Designing a minibinder against an Actinomycetes phosphopantetheine-binding protein

The target was a phosphopantetheine-binding protein from Actinomycetes: MDSTWDSRFETTIRDNVKGLSPDTPLTPELDLTALGLSSLGMVQLLMALENAFGIQVADEQLDFKIFTSVSGLWRTLEQSRGSSDAGTQARP

The starting minibinder was: SSRKELADAVEDRIYRAFERHELRVLREAIKKGFSKEELKEIEELFFEEAIKLARPVKPLKEIILELN

Structure prediction before any mutation:
Amino acid sequence: MDSTWDSRFETTIRDNVKGLSPDTPLTPELDLTALGLSSLGMVQLLMALENAFGIQVADEQLDFKIFTSVSGLWRTLEQSRGSSDAGTQARP
Amino acid sequence: SSRKELADAVEDRIYRAFERHELRVLREAIKKGFSKEELKEIEELFFEEAIKLARPVKPLKEIILELN
Repeated sequence: MDSTWDSRFETTIRDNVKGLSPDTPLTPELDLTALGLSSLGMVQLLMALENAFGIQVADEQLDFKIFTSVSGLWRTLEQSRGSSDAGTQARP
Repeated sequence: SSRKELADAVEDRIYRAFERHELRVLREAIKKGFSKEELKEIEELFFEEAIKLARPVKPLKEIILELN
């Protein structure tokens, strides 16, 4: 097992992605959009993850593509944690 | 031709910008405490606009080519 993500990440995904069977392992390459995740569902999942980890993903990273693999979604969260305020600099 | 390629790229960027805008609007609405019904209405409005953009009234490709 790679220890890339903690149990909150997986639990939050399983709670918010209705198309994900309990029997389906959460693999790094799993495409969440292929499971019928709507635009609202994508945002709800992301915001649930933001809340669970105390982070805020920048608008520039808010894109359909970050949901096309579990590892991609996790990396997006990690970049937001590692960047602190620098990754969310929203100047006019 | 390079003009056709430019028209394709512009159309693609418009659709992608539309999709990102929807995600941003939905996140902001959730932060502002919009109800589940209101969020669903927002999603439905974006879906209806996406259908209009997909209909060939006069595709951007033709508009761009005609400007020359």

All structures and binding effects here were computed from modelled interfaces, not measured.

The first mutant changed the binder's R to Y at position 24 and R to Q at 27, both in helix 1. R24 had rested against target D59. R27 had formed salt bridges with target E50 and D59, hydrogen-bonded to the V57 backbone and lain against V43, M47 and L62. The pair was predicted to impair binding. Y24 still met D59, but Q27 kept only V43 and M47. Removing positive charge beside an acidic patch probably hurt.

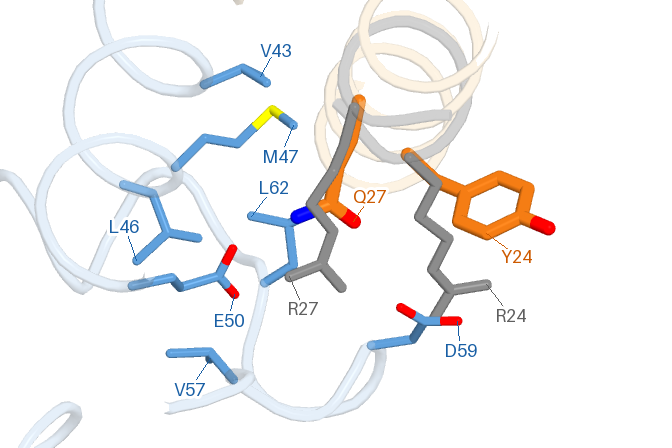
R to Q at 27 and R to Y at 24 near target E50 and D59, with old side chains gray, new ones orange and target residues blue. These views use one predicted model apiece and draw its polar contacts as dashes; the discussion ignores those that don't recur across predictions.

Next, again from the starting design, came E to S at positions 19 and 66, neither of which had steady target contact. The modelled interface improved, and this became the running best. S19 grazed target F64, S66 stayed clear, and binder R16 settled against target K65. Shedding negative charge may have suited the acidic target.

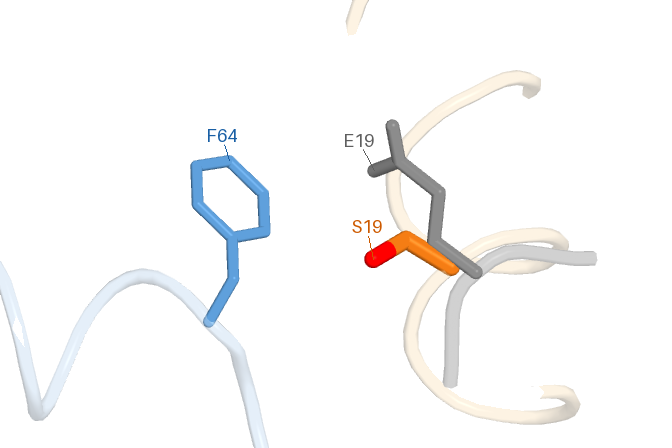
E to S at 19, beside target F64.

E to L at position 22 was paired with R to A at 27. E22 had hydrogen-bonded to target S39, while R27 bridged target E50 and D59. This was predicted to diminish binding sharply, and the binder could not be placed reliably. Neither new side chain could supply those polar bonds, a likely cause.

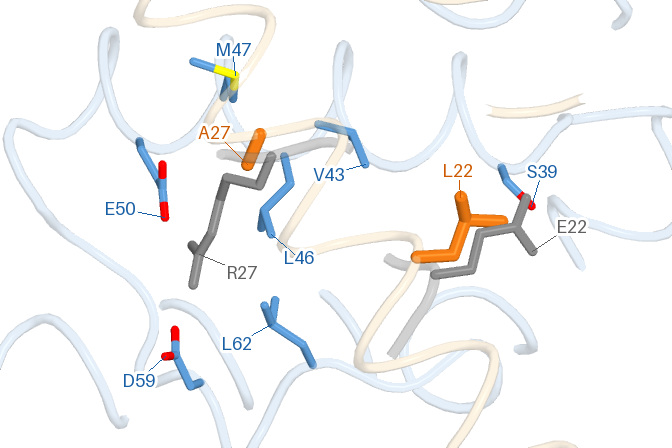
R to A at 27 and E to L at 22, with target S39, E50 and D59.

Another mutant combined D to V at position 12 with R to L at 24. D12 had brushed target K65, and R24 had leaned on target D59. The substitutions were predicted to be deleterious. V12 made no steady contact, and L24 touched target D59 and L62. Binder R20 traded its salt bridge with target D63 for backbone hydrogen bonds to D59 and L62. Losing a positive charge near D59 may again have mattered.

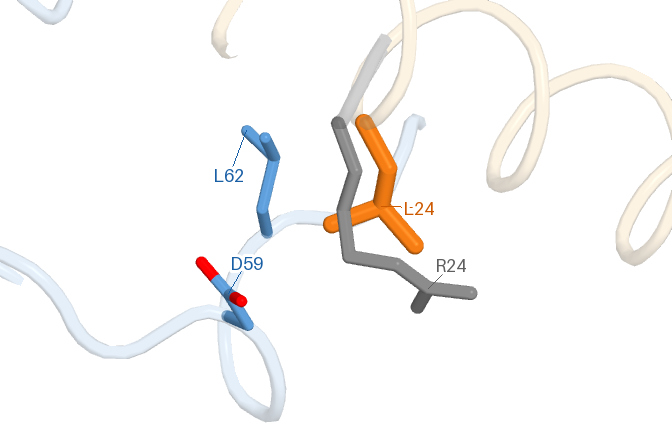
R to L at 24, with target D59 and L62.

S to A at position 19 came with R to I at 27. S19 had only skimmed target F64, whereas R27 held target E50, D59 and the V57 backbone. The result was expected to be a much weaker binder. A19 behaved like the serine, but I27 retained only target V43 and L62, and binder R20 and L23 no longer packed against target D63. The missing arginine seemed the likelier cause.

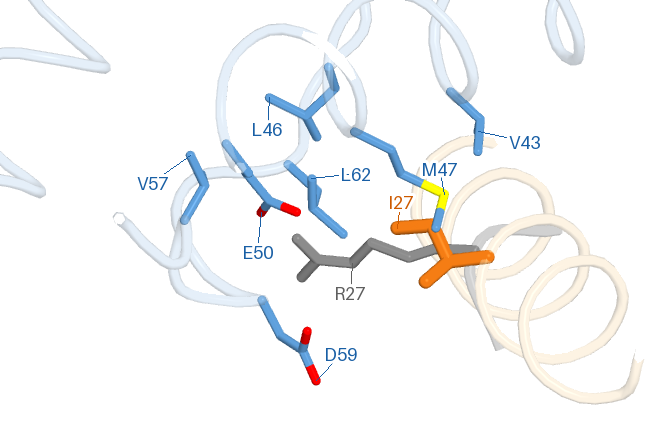
R to I at 27, among target V43, E50, D59 and L62.

Then came R to Y at position 20 and L to Y at 26. R20 had bonded to target D63 and the E60 backbone, and L26 had covered target S39 and L40. The modelled interface deteriorated. Y20 scarcely reached target D59, although Y26 added V43 and binder R24 gained a salt bridge to D59. Other binder residues lost contacts, including the hydrogen bond from E43 to target S38, suggesting that the rings disturbed the fit.

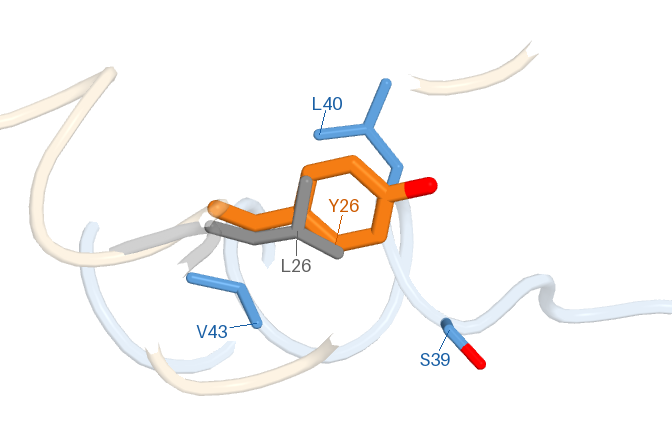
L to Y at 26, with target S39, L40 and V43.

One mutant carried D to W at position 12, L to T at 23, R to L at 27 and K to T at 31. L23 had nestled among target S39, M42, V43, L62, D63 and F64, next to R27's salt bridges. D12 had lightly touched target K65, and K31 target M47 and Q56. The set was predicted to be strongly deleterious. No dependable arrangement emerged, plausibly because central packing and charge pairing were removed together.

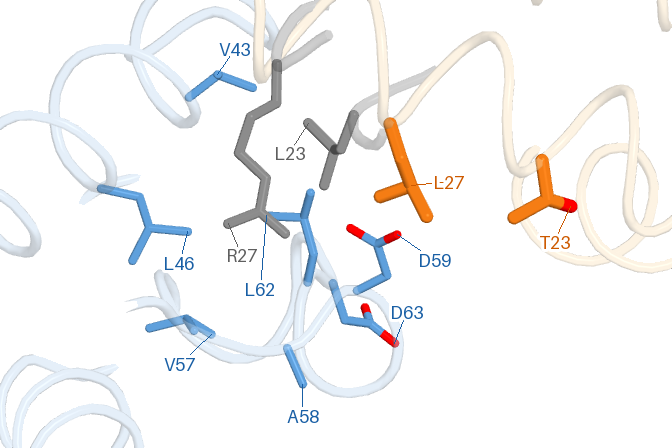
R to L at 27 and L to T at 23, overlaid on the earlier pose, with target V43, D59 and L62.

The next substitutions were R to A at position 20, E to L at 22, L to Y at 23 and I to Y at 30. On the target, R20 had paired with D63, E22 had bonded to S39, L23 had sat among M42, V43 and L62, and I30 had covered L40, V43 and M47. Predicted binding diminished greatly, and the binder's placement became uncertain. Crowding by the tyrosines or lost polar bonds could have been responsible.

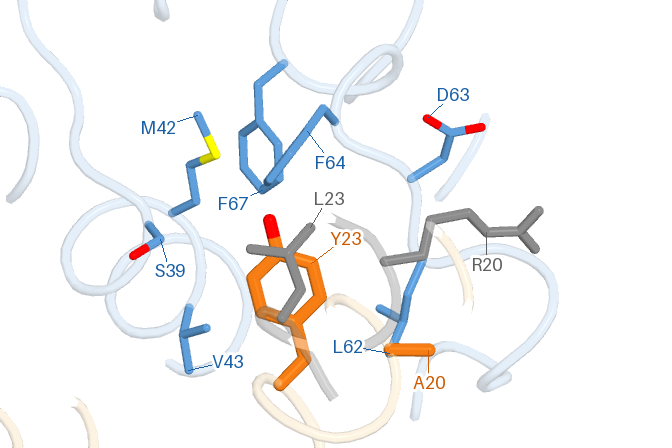
L to Y at 23 and R to A at 20, with target M42, L62 and D63.

E to M at position 22 and R to W at 27 replaced the partners of target S39 and of target E50 and D59, respectively. They were predicted to impair binding severely. The complex had no trustworthy geometry, suggesting that hydrophobic bulk could not stand in for those polar bonds.

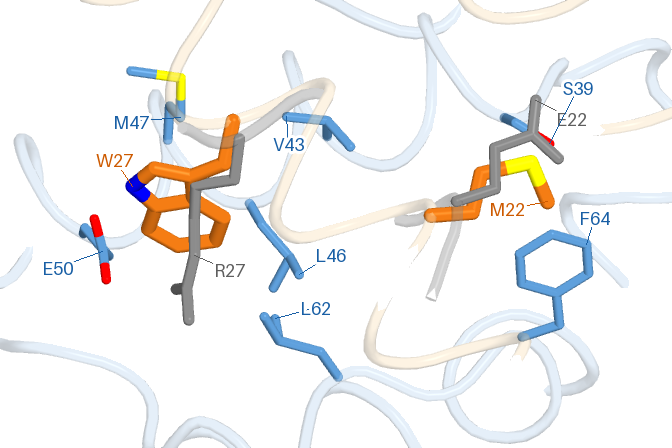
R to W at 27 and E to M at 22, with target S39, M47 and E50.

Both helices changed with R to K at position 16, L to M at 26, L to A at 39 and E to R at 43. R16 had engaged target D63 and K65, and binder L26 and L39 had touched target L40. E43, in helix 2, had hydrogen-bonded to target S38 and the L40 backbone. A far weaker binder was expected, with no clear docking position. Glutamate suits the exposed backbone NH groups at the start of a helix, so arginine was probably a mismatch there, though it was not tested alone.

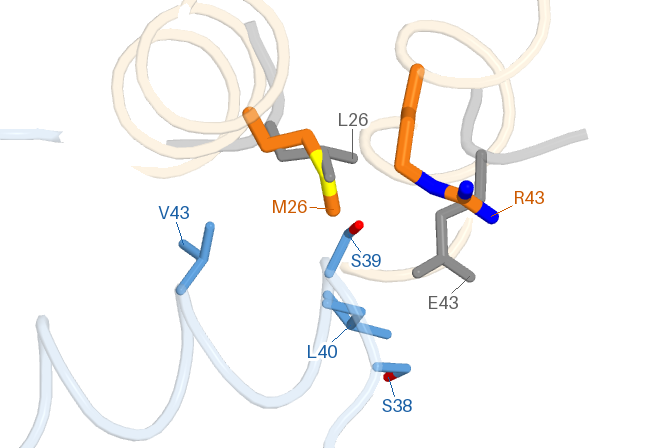
L to M at 26 and E to R at 43, with target S38, S39 and L40.

Another combination was R to S at position 16, S to Q at 19, R to K at 20 and K to E at 36. The arginines had formed salt bridges with target D63, S19 had grazed target F64, and K36 had no steady partner. It was predicted to be neutral, and the running best was kept. S16, K20 and E36 made only glancing contacts, while Q19 packed against F64. Either the D63 bridges were dispensable or the other changes compensated.

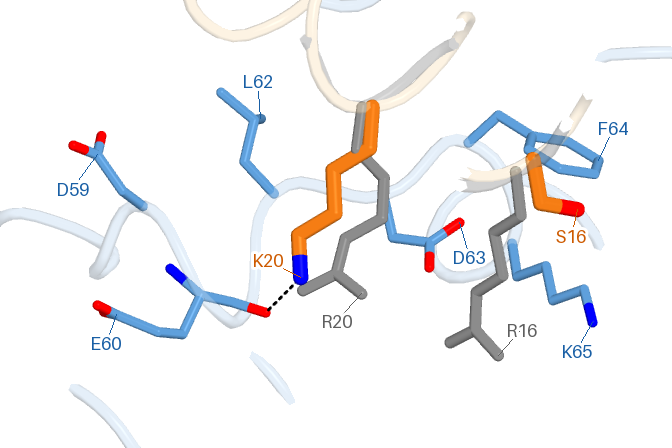
R to K at 20 and R to S at 16, with target L62, D63 and K65.

I to A at position 30 and E to D at 43 shortened two side chains. I30 had covered target L40, V43 and M47, and E43 had bonded to target S38 and L40. This was predicted to diminish binding. A30 kept only M47, and D43 lay near target S38 to L40 without hydrogen bonds. Reach apparently mattered at one or both positions, since charge was unchanged.

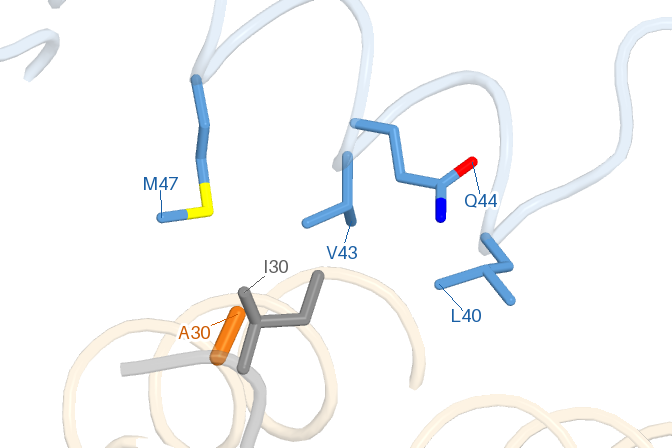
I to A at 30, with target L40, V43 and M47.

D to E at position 12 was tried with P to E at 59. D12 had just reached target K65, and binder P59 had no steady contact. The substitutions were predicted to be beneficial, and both entered the running best. The new residues' contacts were essentially the same as before and did not explain the gain.

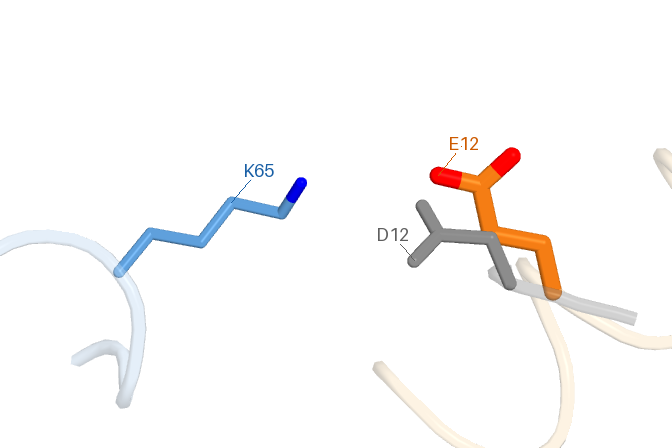
D to E at 12, beside target K65.

E to N at position 22 and E to L at 43 followed. E22 had hydrogen-bonded to target S39, and E43 to target S38 and the backbone of S39 and L40. The modelled interface deteriorated badly, leaving no reliable pose. A leucine side chain cannot accept hydrogen bonds, which probably contributed.

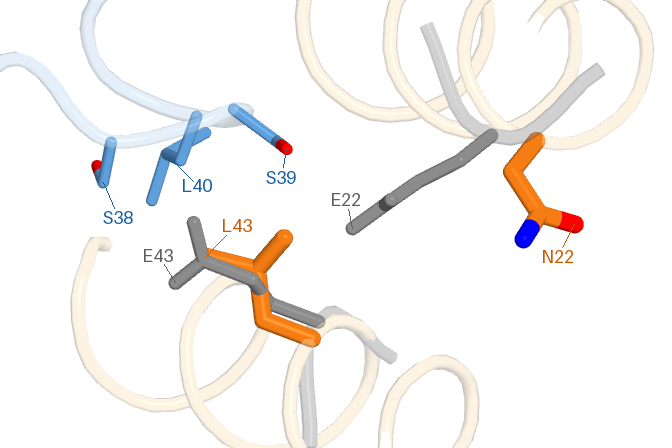
E to L at 43 and E to N at 22, overlaid on the earlier pose, with target S38, S39 and L40.

The next mutant had L to Y at position 23 and R to Y at 27. L23 had contacted target S39, M42, V43, L62 and D63, and R27 had paired with target E50 and D59. It was expected to be a much weaker binder, and its position was unresolved. The lost salt bridges and an oversized residue at 23 were both plausible causes.

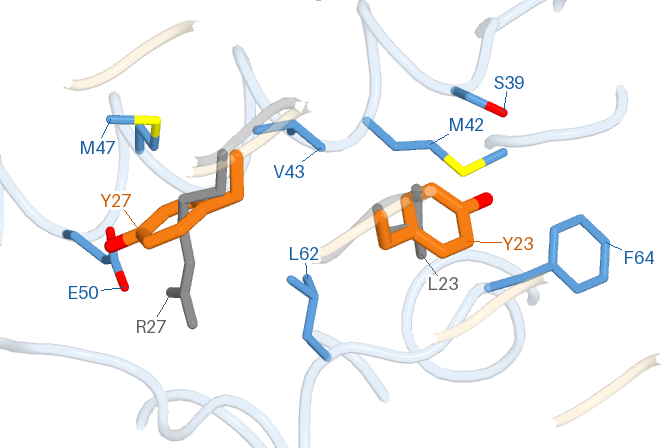
L to Y at 23 and R to Y at 27, overlaid on the earlier pose, with target M42, V43 and E50.

R to E at position 20 and E to A at 43 altered the partners of target D63 and of target S38 to L40, respectively. The pair was predicted to be highly deleterious. No convincing complex was found. E20 may have been repelled by target E60 and D63, while alanine could not replace E43's hydrogen bonds.

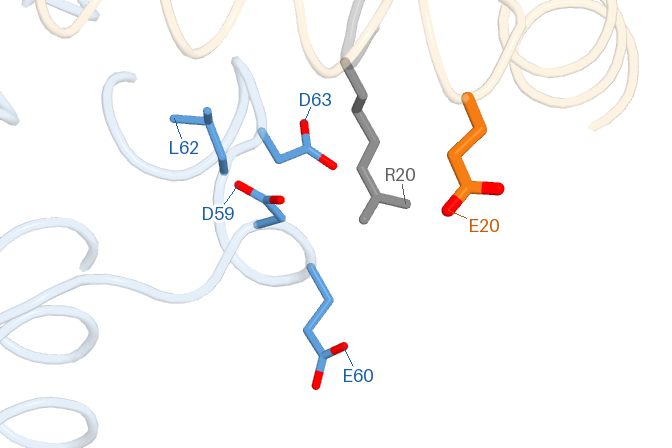
R to E at 20, overlaid on the earlier pose, with target D59, E60 and D63.

Then came E to R at position 5, L to E at 23, E to K at 44 and P to A at 56. Only L23 had steadily touched the target, around M42, V43 and L62. The set was predicted to impair binding greatly. The binder adopted a different pose, with E23 out of contact and K44 against target F64. The cost of burying a carboxylate in a hydrophobic patch may have driven the shift.

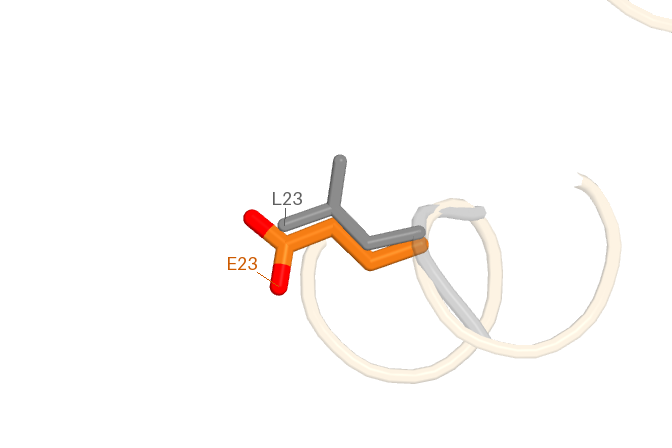
L to E at 23, with the old binder overlaid on the new pose.

L to P at position 26 accompanied E to R at 43. Both old residues had touched target S39 and L40, and E43 had also bonded to target S38. Predicted binding diminished steeply, with no well-defined placement. Proline probably distorted helix 1, and arginine could not accept the glutamate's hydrogen bonds.

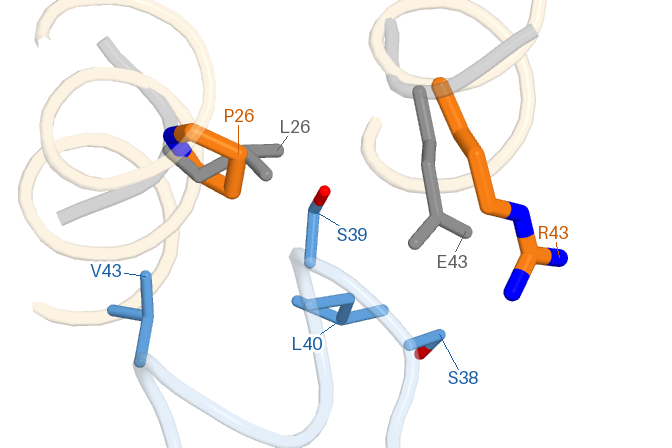
E to R at 43 and L to P at 26, overlaid on the earlier pose, with target S38, S39 and L40.

Another mutant brought L to H at position 23, R to K at 24, K to E at 36 and P to E at 56. L23 had sat against target S39, M42, V43, L62 and D63, and R24 against target D59, while K36 and P56 had no steady partners. The combination was predicted to boost binding and became the running best. H23 kept the leucine's contacts and added a hydrogen bond to the target L62 backbone, K24 stayed on D59, and E36 and E56 remained clear. Binder S19 gained a bond to the target F64 backbone, although R20 lost its bond to target E60, and R27 and I30 left target V43. The new hydrogen bonds may have helped, but no substitution was isolated.

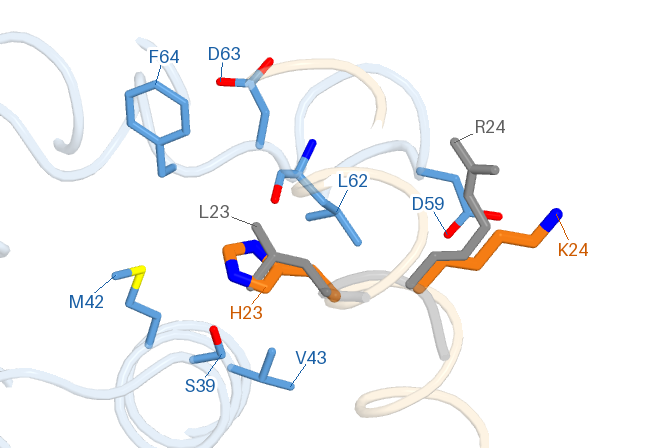
L to H at 23 and R to K at 24, with target M42, V43, D59 and L62.

That mutant was the best overall and was expected to be a far stronger binder than the start: SSRKELADAVEERIYRAFSRHEHKVLREAIKKGFSEEELKEIEELFFEEAIKLAREVKELKEIILSLN

It carried E12, S19, H23, K24, E36, E56, E59 and S66 as substitutions. Its interface was modelled with confidence and included a salt bridge from E12 to target K65.

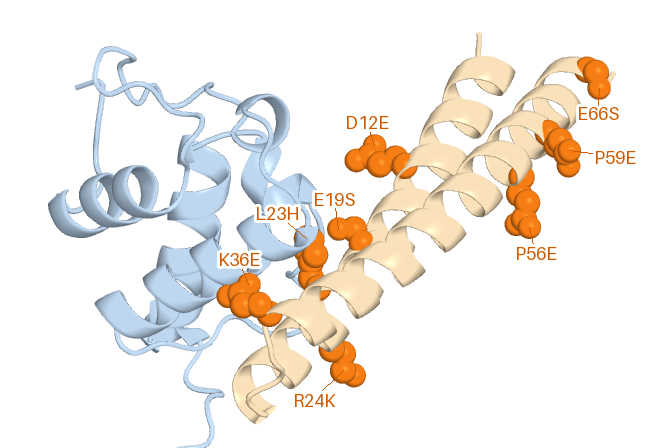
The final complex, with the target pale blue, the binder pale orange and substituted side chains as orange spheres.

Although substitutions always came in groups, the predictions consistently favored two binder anchors. One was arginine at 27, reaching target E50, D59 and the V57 backbone. The other was glutamate at 43, bonding to target S38 and the S39 and L40 backbone, supported by binder E22. Between them, position 23 suited leucine or histidine against target M42, V43 and L62, while aliphatic residues at 26, 30 and 39 covered target L40, V43 and M47. The predictions also favored a positive residue at 24 near target D59. Binder R16 and R20 paired with target D63 but appeared more replaceable. Combinations that replaced the anchors, even with aspartate at 43, were disfavored, as were those placing glutamate or tyrosine at 20 or 23, or proline or tyrosine at 26.